Designing a minibinder against a Bacteroidaceae iron complex outer membrane receptor protein

The target was an iron complex outer membrane receptor protein from Bacteroidaceae, or possibly one domain of it. The site consisted of helices and adjoining loops bearing both nonpolar and charged side chains.

Target sequence: MTSLDTLVRRLHEGGCTLVVAQGDDVRLFTRRGVVDLMDLTDNDPAFLHGALVADKVVGKGAAALLVKGGVTALHTDLISRPALDLLSRAGIDVTYDTLTDHIVNRDGTDWCPVERLCRPLDNIDEMVDAIRAFIHRKQTTL

Starting 63-residue minibinder: QSVEDLNEREREAFEYLRMFFEALGYAKNAEEAARLALEEIAQMSPEETEEVVKFFKELEDYL

Every structure and outcome here reflects a computed view of the interface, and none was measured at the bench. Each trial mutated the working design, meaning the best binder so far. Initially this was the starting sequence, which could not be placed reliably on the target.

Trial 1 combined Y16W in the binder's first helix with F56P in its third, and was predicted to destabilize the complex. Proline tends to break helices, a plausible cause, although neither version had dependable contacts to compare.

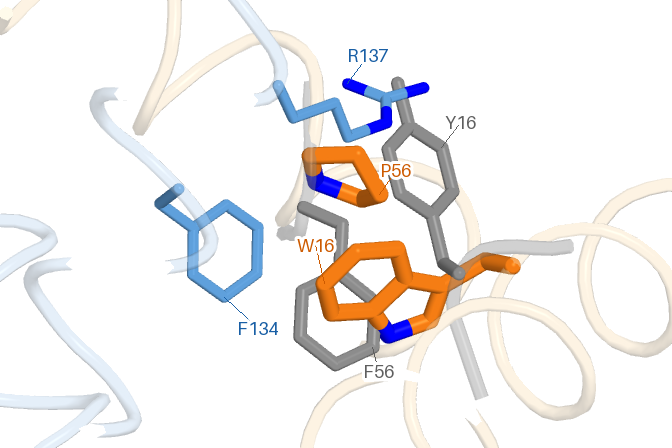
Y16W and F56P with target F134 and R137; in close-ups, old side chains are gray, new ones orange and target residues blue. Only one of the repeated predictions is pictured each time, with dashes for its possible hydrogen bonds; the discussion ignores those that don't recur across predictions.

Trial 2, Q43S in the second helix, left predicted stability about the same. One polar side chain replaced another, the placement stayed uncertain, and the mutation was dropped.

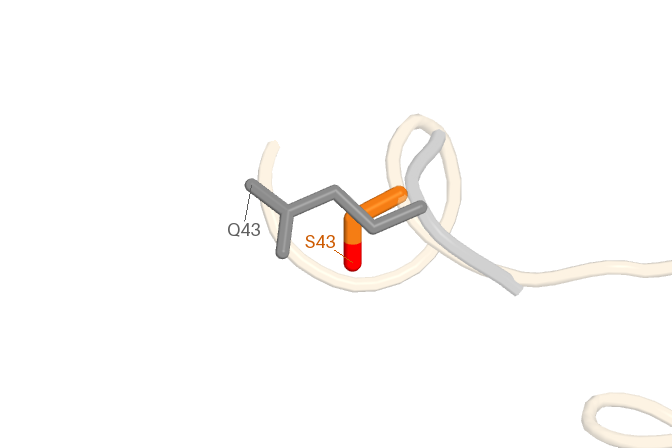
Q43S, with no target residue near enough to draw.

In trial 3, F55Y in the third helix and L63N at the binder's tail were predicted to destabilize the complex. Both added polarity to nonpolar positions, but no reliable contacts explained the result.

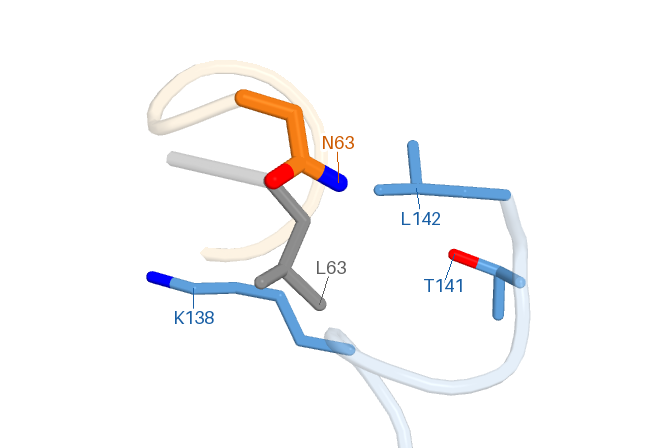
L63N in an overlay with target K138, T141 and L142.

Trial 4 paired M19F in the first helix with E58A in the third, with little effect on predicted stability. Adding a ring and removing a charge did not settle the pose, and neither mutation was kept.

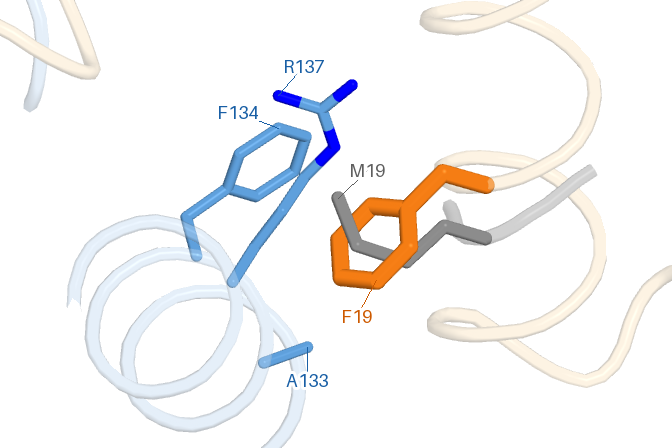
M19F with target A133, F134 and R137.

Trial 5 placed E58D, L59Y and E60F along the third helix, a set predicted to destabilize the complex. Two adjacent rings added considerable bulk, though the docking was too uncertain to demonstrate crowding.

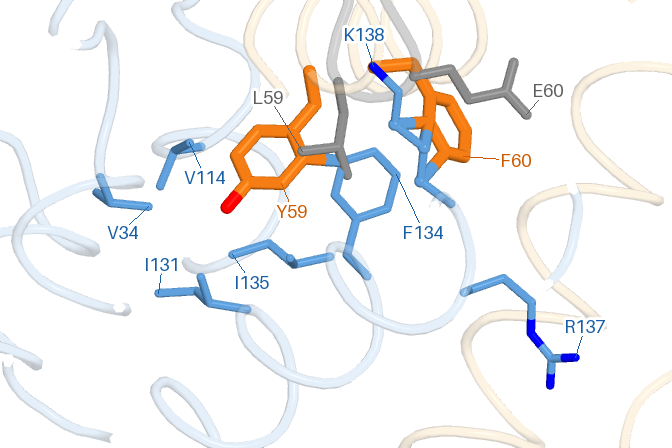
L59Y and E60F in an overlay with target residues including V114, F134 and R137.

F56M and Y62R, in trial 6, were also predicted to destabilize the complex. The third helix lost two aromatic rings and gained a positive charge, with no trustworthy pose to show which mattered.

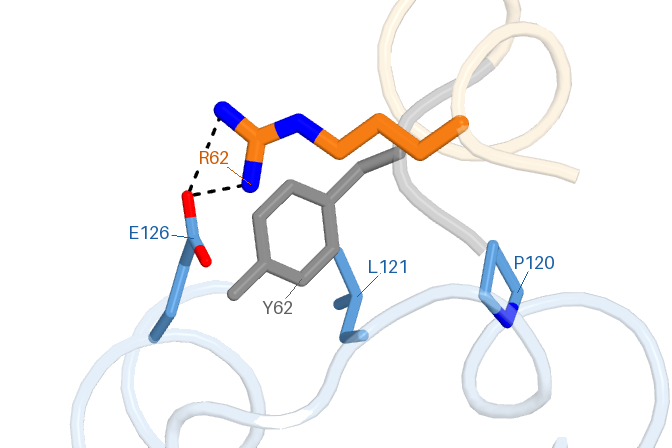
Y62R in an overlay with target P120, L121 and E126.

Trial 7 joined Y26D, in a binder loop, to F56H and was predicted to destabilize the complex. Both reduced hydrophobic surface, but their contacts remained unresolved.

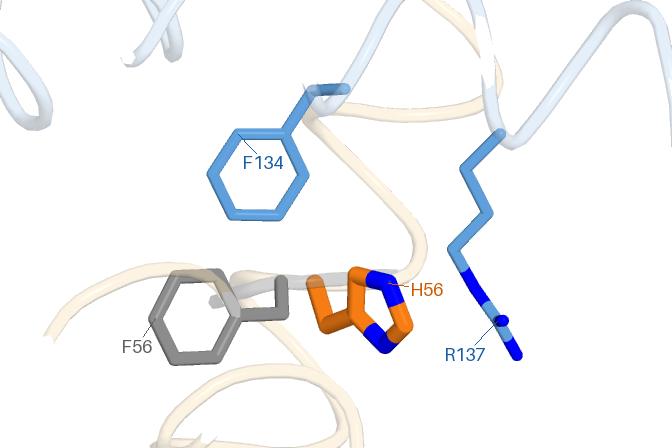
F56H with target F134 and R137.

For trial 8, the prediction was that F56L and E58S would destabilize the complex. Leucine kept position 56 nonpolar while removing its ring; the uncertain placement offered no explanation.

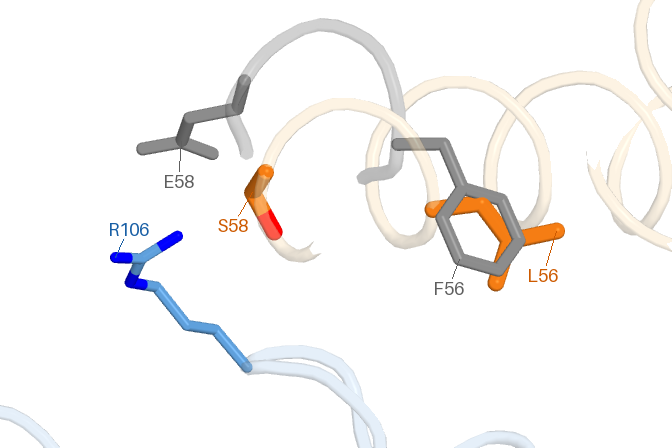
E58S and F56L in an overlay with target R106.

Trial 9 introduced L59Q, E60Q and L63M near the binder's end, together predicted to destabilize the complex. Trading leucine for polar glutamine may have cost packing, but contacts were again unreliable. The starting sequence remained the working design.

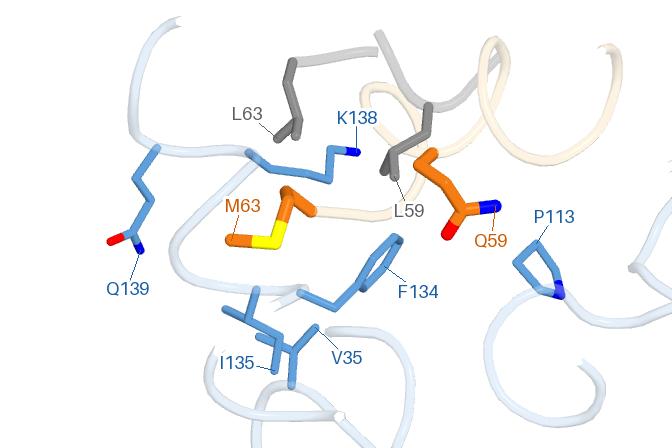
L63M and L59Q in an overlay with target residues including P113, F134 and I135.

Trial 10 made F20Y, E22L and L24V in the first helix and was predicted to stabilize the complex. The binder now took a credible pose, with Y20 against target L117 and V24 against target A130, while L22 made no consistent target contact. An aromatic ring and a compact valine plausibly suited this nonpolar patch, although no mutation could be credited alone. All three entered the working design.

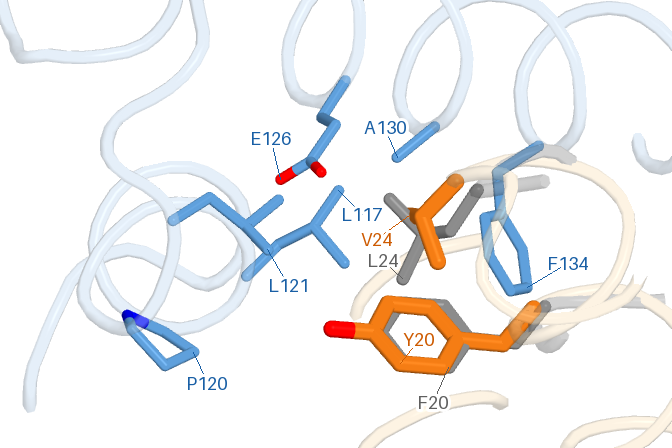
F20Y and L24V with target residues including L117, L121, A130 and F134.

In trial 11, V24Y, Y26L and E58D were predicted to destabilize the complex severely. Binder V24 had rested on target A130, whereas Y26 only grazed target L121 and E126, and E58 only brushed target P113. The variant had no dependable pose. Tyrosine may have been too large for the space valine occupied.

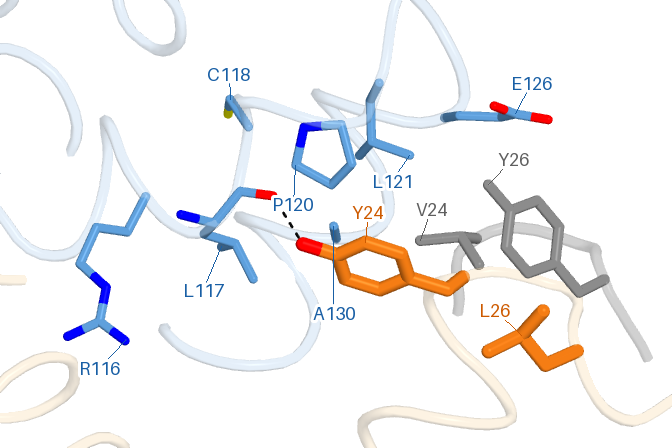
V24Y and Y26L with target residues including L121, E126 and A130.

Trial 12, comprising F56R, Y62T and L63K, was predicted to destabilize the complex greatly. Binder F56 had lain against target F134, Y62 against target R32, C112, P113 and V114, and L63 against target V114, F134 and I135. Placement became uncertain, probably because two charges and a small polar side chain were poor partners for this largely hydrophobic surface.

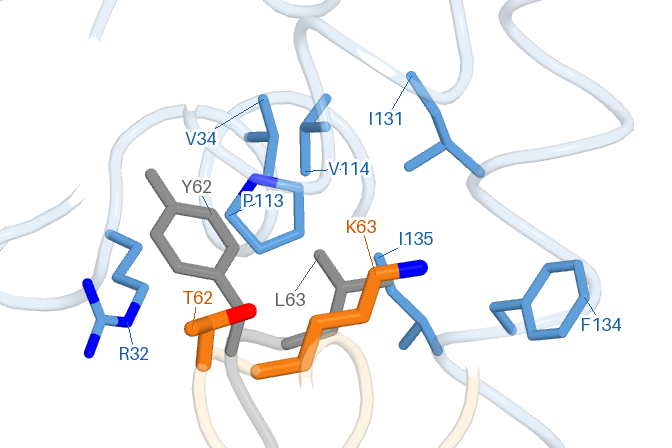
Y62T and L63K laid onto the earlier pose, with target residues including R32, P113, V114 and I135.

With M19L, F55Y and D61V, trial 13 was predicted to destabilize the complex sharply. Binder M19 had contacted target F134 and R137, F55 had nestled against target P113, R116 and L117, and D61 had scarcely reached target K138. The defined pose disappeared. Burying tyrosine's hydroxyl without a hydrogen-bond partner could have been costly, but the other mutations may have contributed.

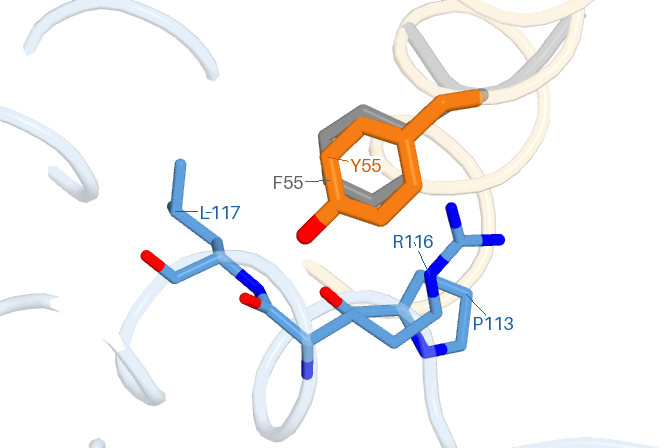
F55Y laid onto the earlier pose, with target P113, R116 and L117.

Trial 14 tested E60L alone, which was predicted to stabilize the complex strongly. The glutamate had leaned against target R137 and formed a salt bridge with it. Leucine gave up that bridge but packed against target F134, R137 and K138, retaining a backbone hydrogen bond to K138. Arginine and lysine have long hydrocarbon stems, and covering these along with a phenylalanine ring was probably worth more than the charge pair. The gain came even though binder Y16 lost contact with target F134 and R137, and binder L63 with target V114. E60L joined the working design.

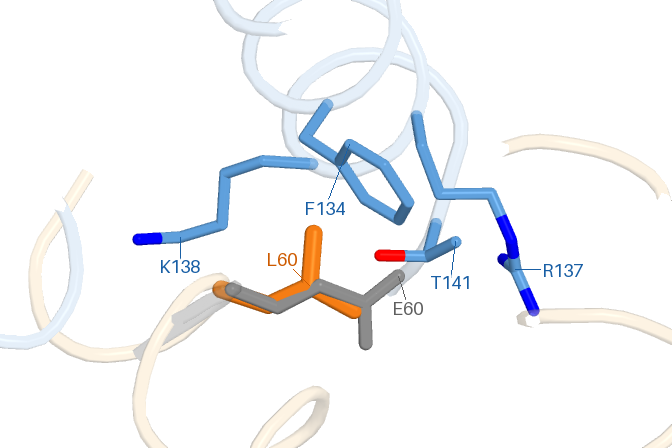
E60L with target F134, R137, K138 and T141.

L59I and L63I, in trial 15, were predicted to destabilize the complex substantially. Binder residue 59 still met target P113, L117 and F134 but lost V114. Binder residue 63 kept target I135 and gained a backbone hydrogen bond to target K138, yet lost target F134, as did binder Y20. Isoleucine matches leucine in size but branches nearer the backbone, so shape apparently mattered at one or both positions.

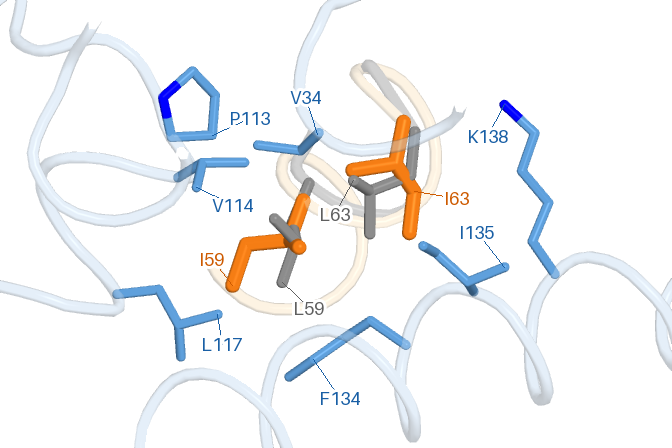
L63I and L59I with target residues including V114, L117, F134 and I135.

Trial 16 combined A23L in the first helix with F56H and was predicted to destabilize the complex severely. Binder A23 had lightly touched target D129, A130 and A133, while F56 had packed against target F134; afterwards the binder could not be placed reliably. Leucine may have crowded the target helix, and the more polar histidine may have matched its phenylalanine poorly.

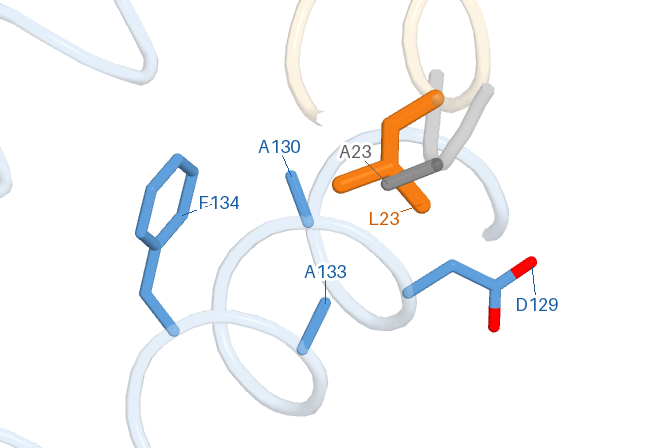
A23L with target D129, A130, A133 and F134.

In trial 17, V24N and E58I were predicted to destabilize the complex greatly. In the working design, V24 now sat against target L121, and E58 still only skimmed target P113. The variant's docking was uncertain, perhaps because asparagine presented a polar amide to that leucine, although E58I could not be excluded as a cause.

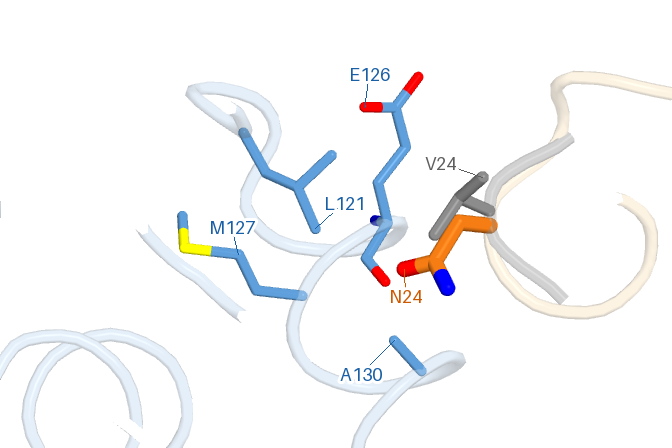
V24N laid onto the earlier pose, with target L121, E126, M127 and A130.

Trial 18 paired M19I with I41V in the second helix, and the two were predicted to stabilize the complex strongly. Like methionine before it, binder I19 met target F134 and R137, while binder residue 41 had no lasting target contact in either form. Binder D61 gained a backbone hydrogen bond to target K138. The less flexible isoleucine or a shift within the binder may have improved the fit, but the contacts did not distinguish these possibilities. Both mutations were kept.

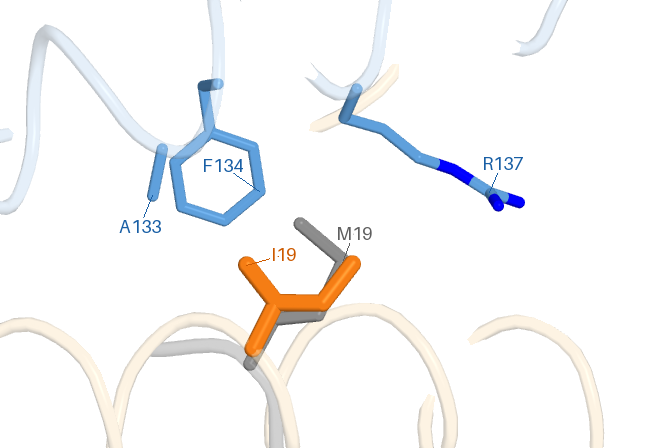
M19I with target A133, F134 and R137.

The best design overall carried M19I, F20Y, E22L, L24V, I41V and E60L. Its interface was modelled with confidence, and its complex was predicted to be far more stable than that of the starting binder.

Final sequence: QSVEDLNEREREAFEYLRIYFLAVGYAKNAEEAARLALEEVAQMSPEETEEVVKFFKELLDYL

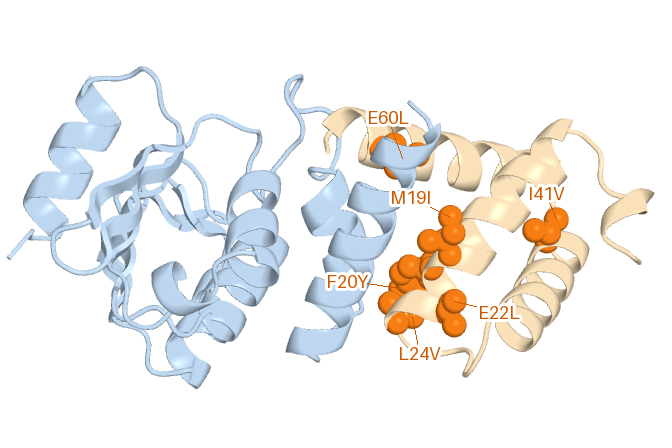
The whole final complex, with the target pale blue, the binder pale orange and side chains that differ from the start as orange spheres.

For this target, the predictions favored close hydrophobic packing around F134 and across P113, V114 and L117. The binder's third helix and tail supplied most of it, through aromatic rings at 55, 56 and 62 and leucines at 59, 60 and 63. Backbone hydrogen bonds linked binder L60 and D61 to target K138, and binder Y62 to target R32. In the first helix, the favored combination was isoleucine at 19, tyrosine at 20 and a compact valine at 24, with alanine retained at 23.

The clearest single preference was for leucine over glutamate at binder position 60, even beside positive target residues. The predictions disfavored variants that replaced binder F56, enlarged A23, made V24 bulky or polar, added a hydroxyl to F55, replaced Y62 or L63 with charged or small polar residues, or exchanged L59 and L63 for isoleucine. Those mutations were all tested in combinations, so each individual warning remains an inference.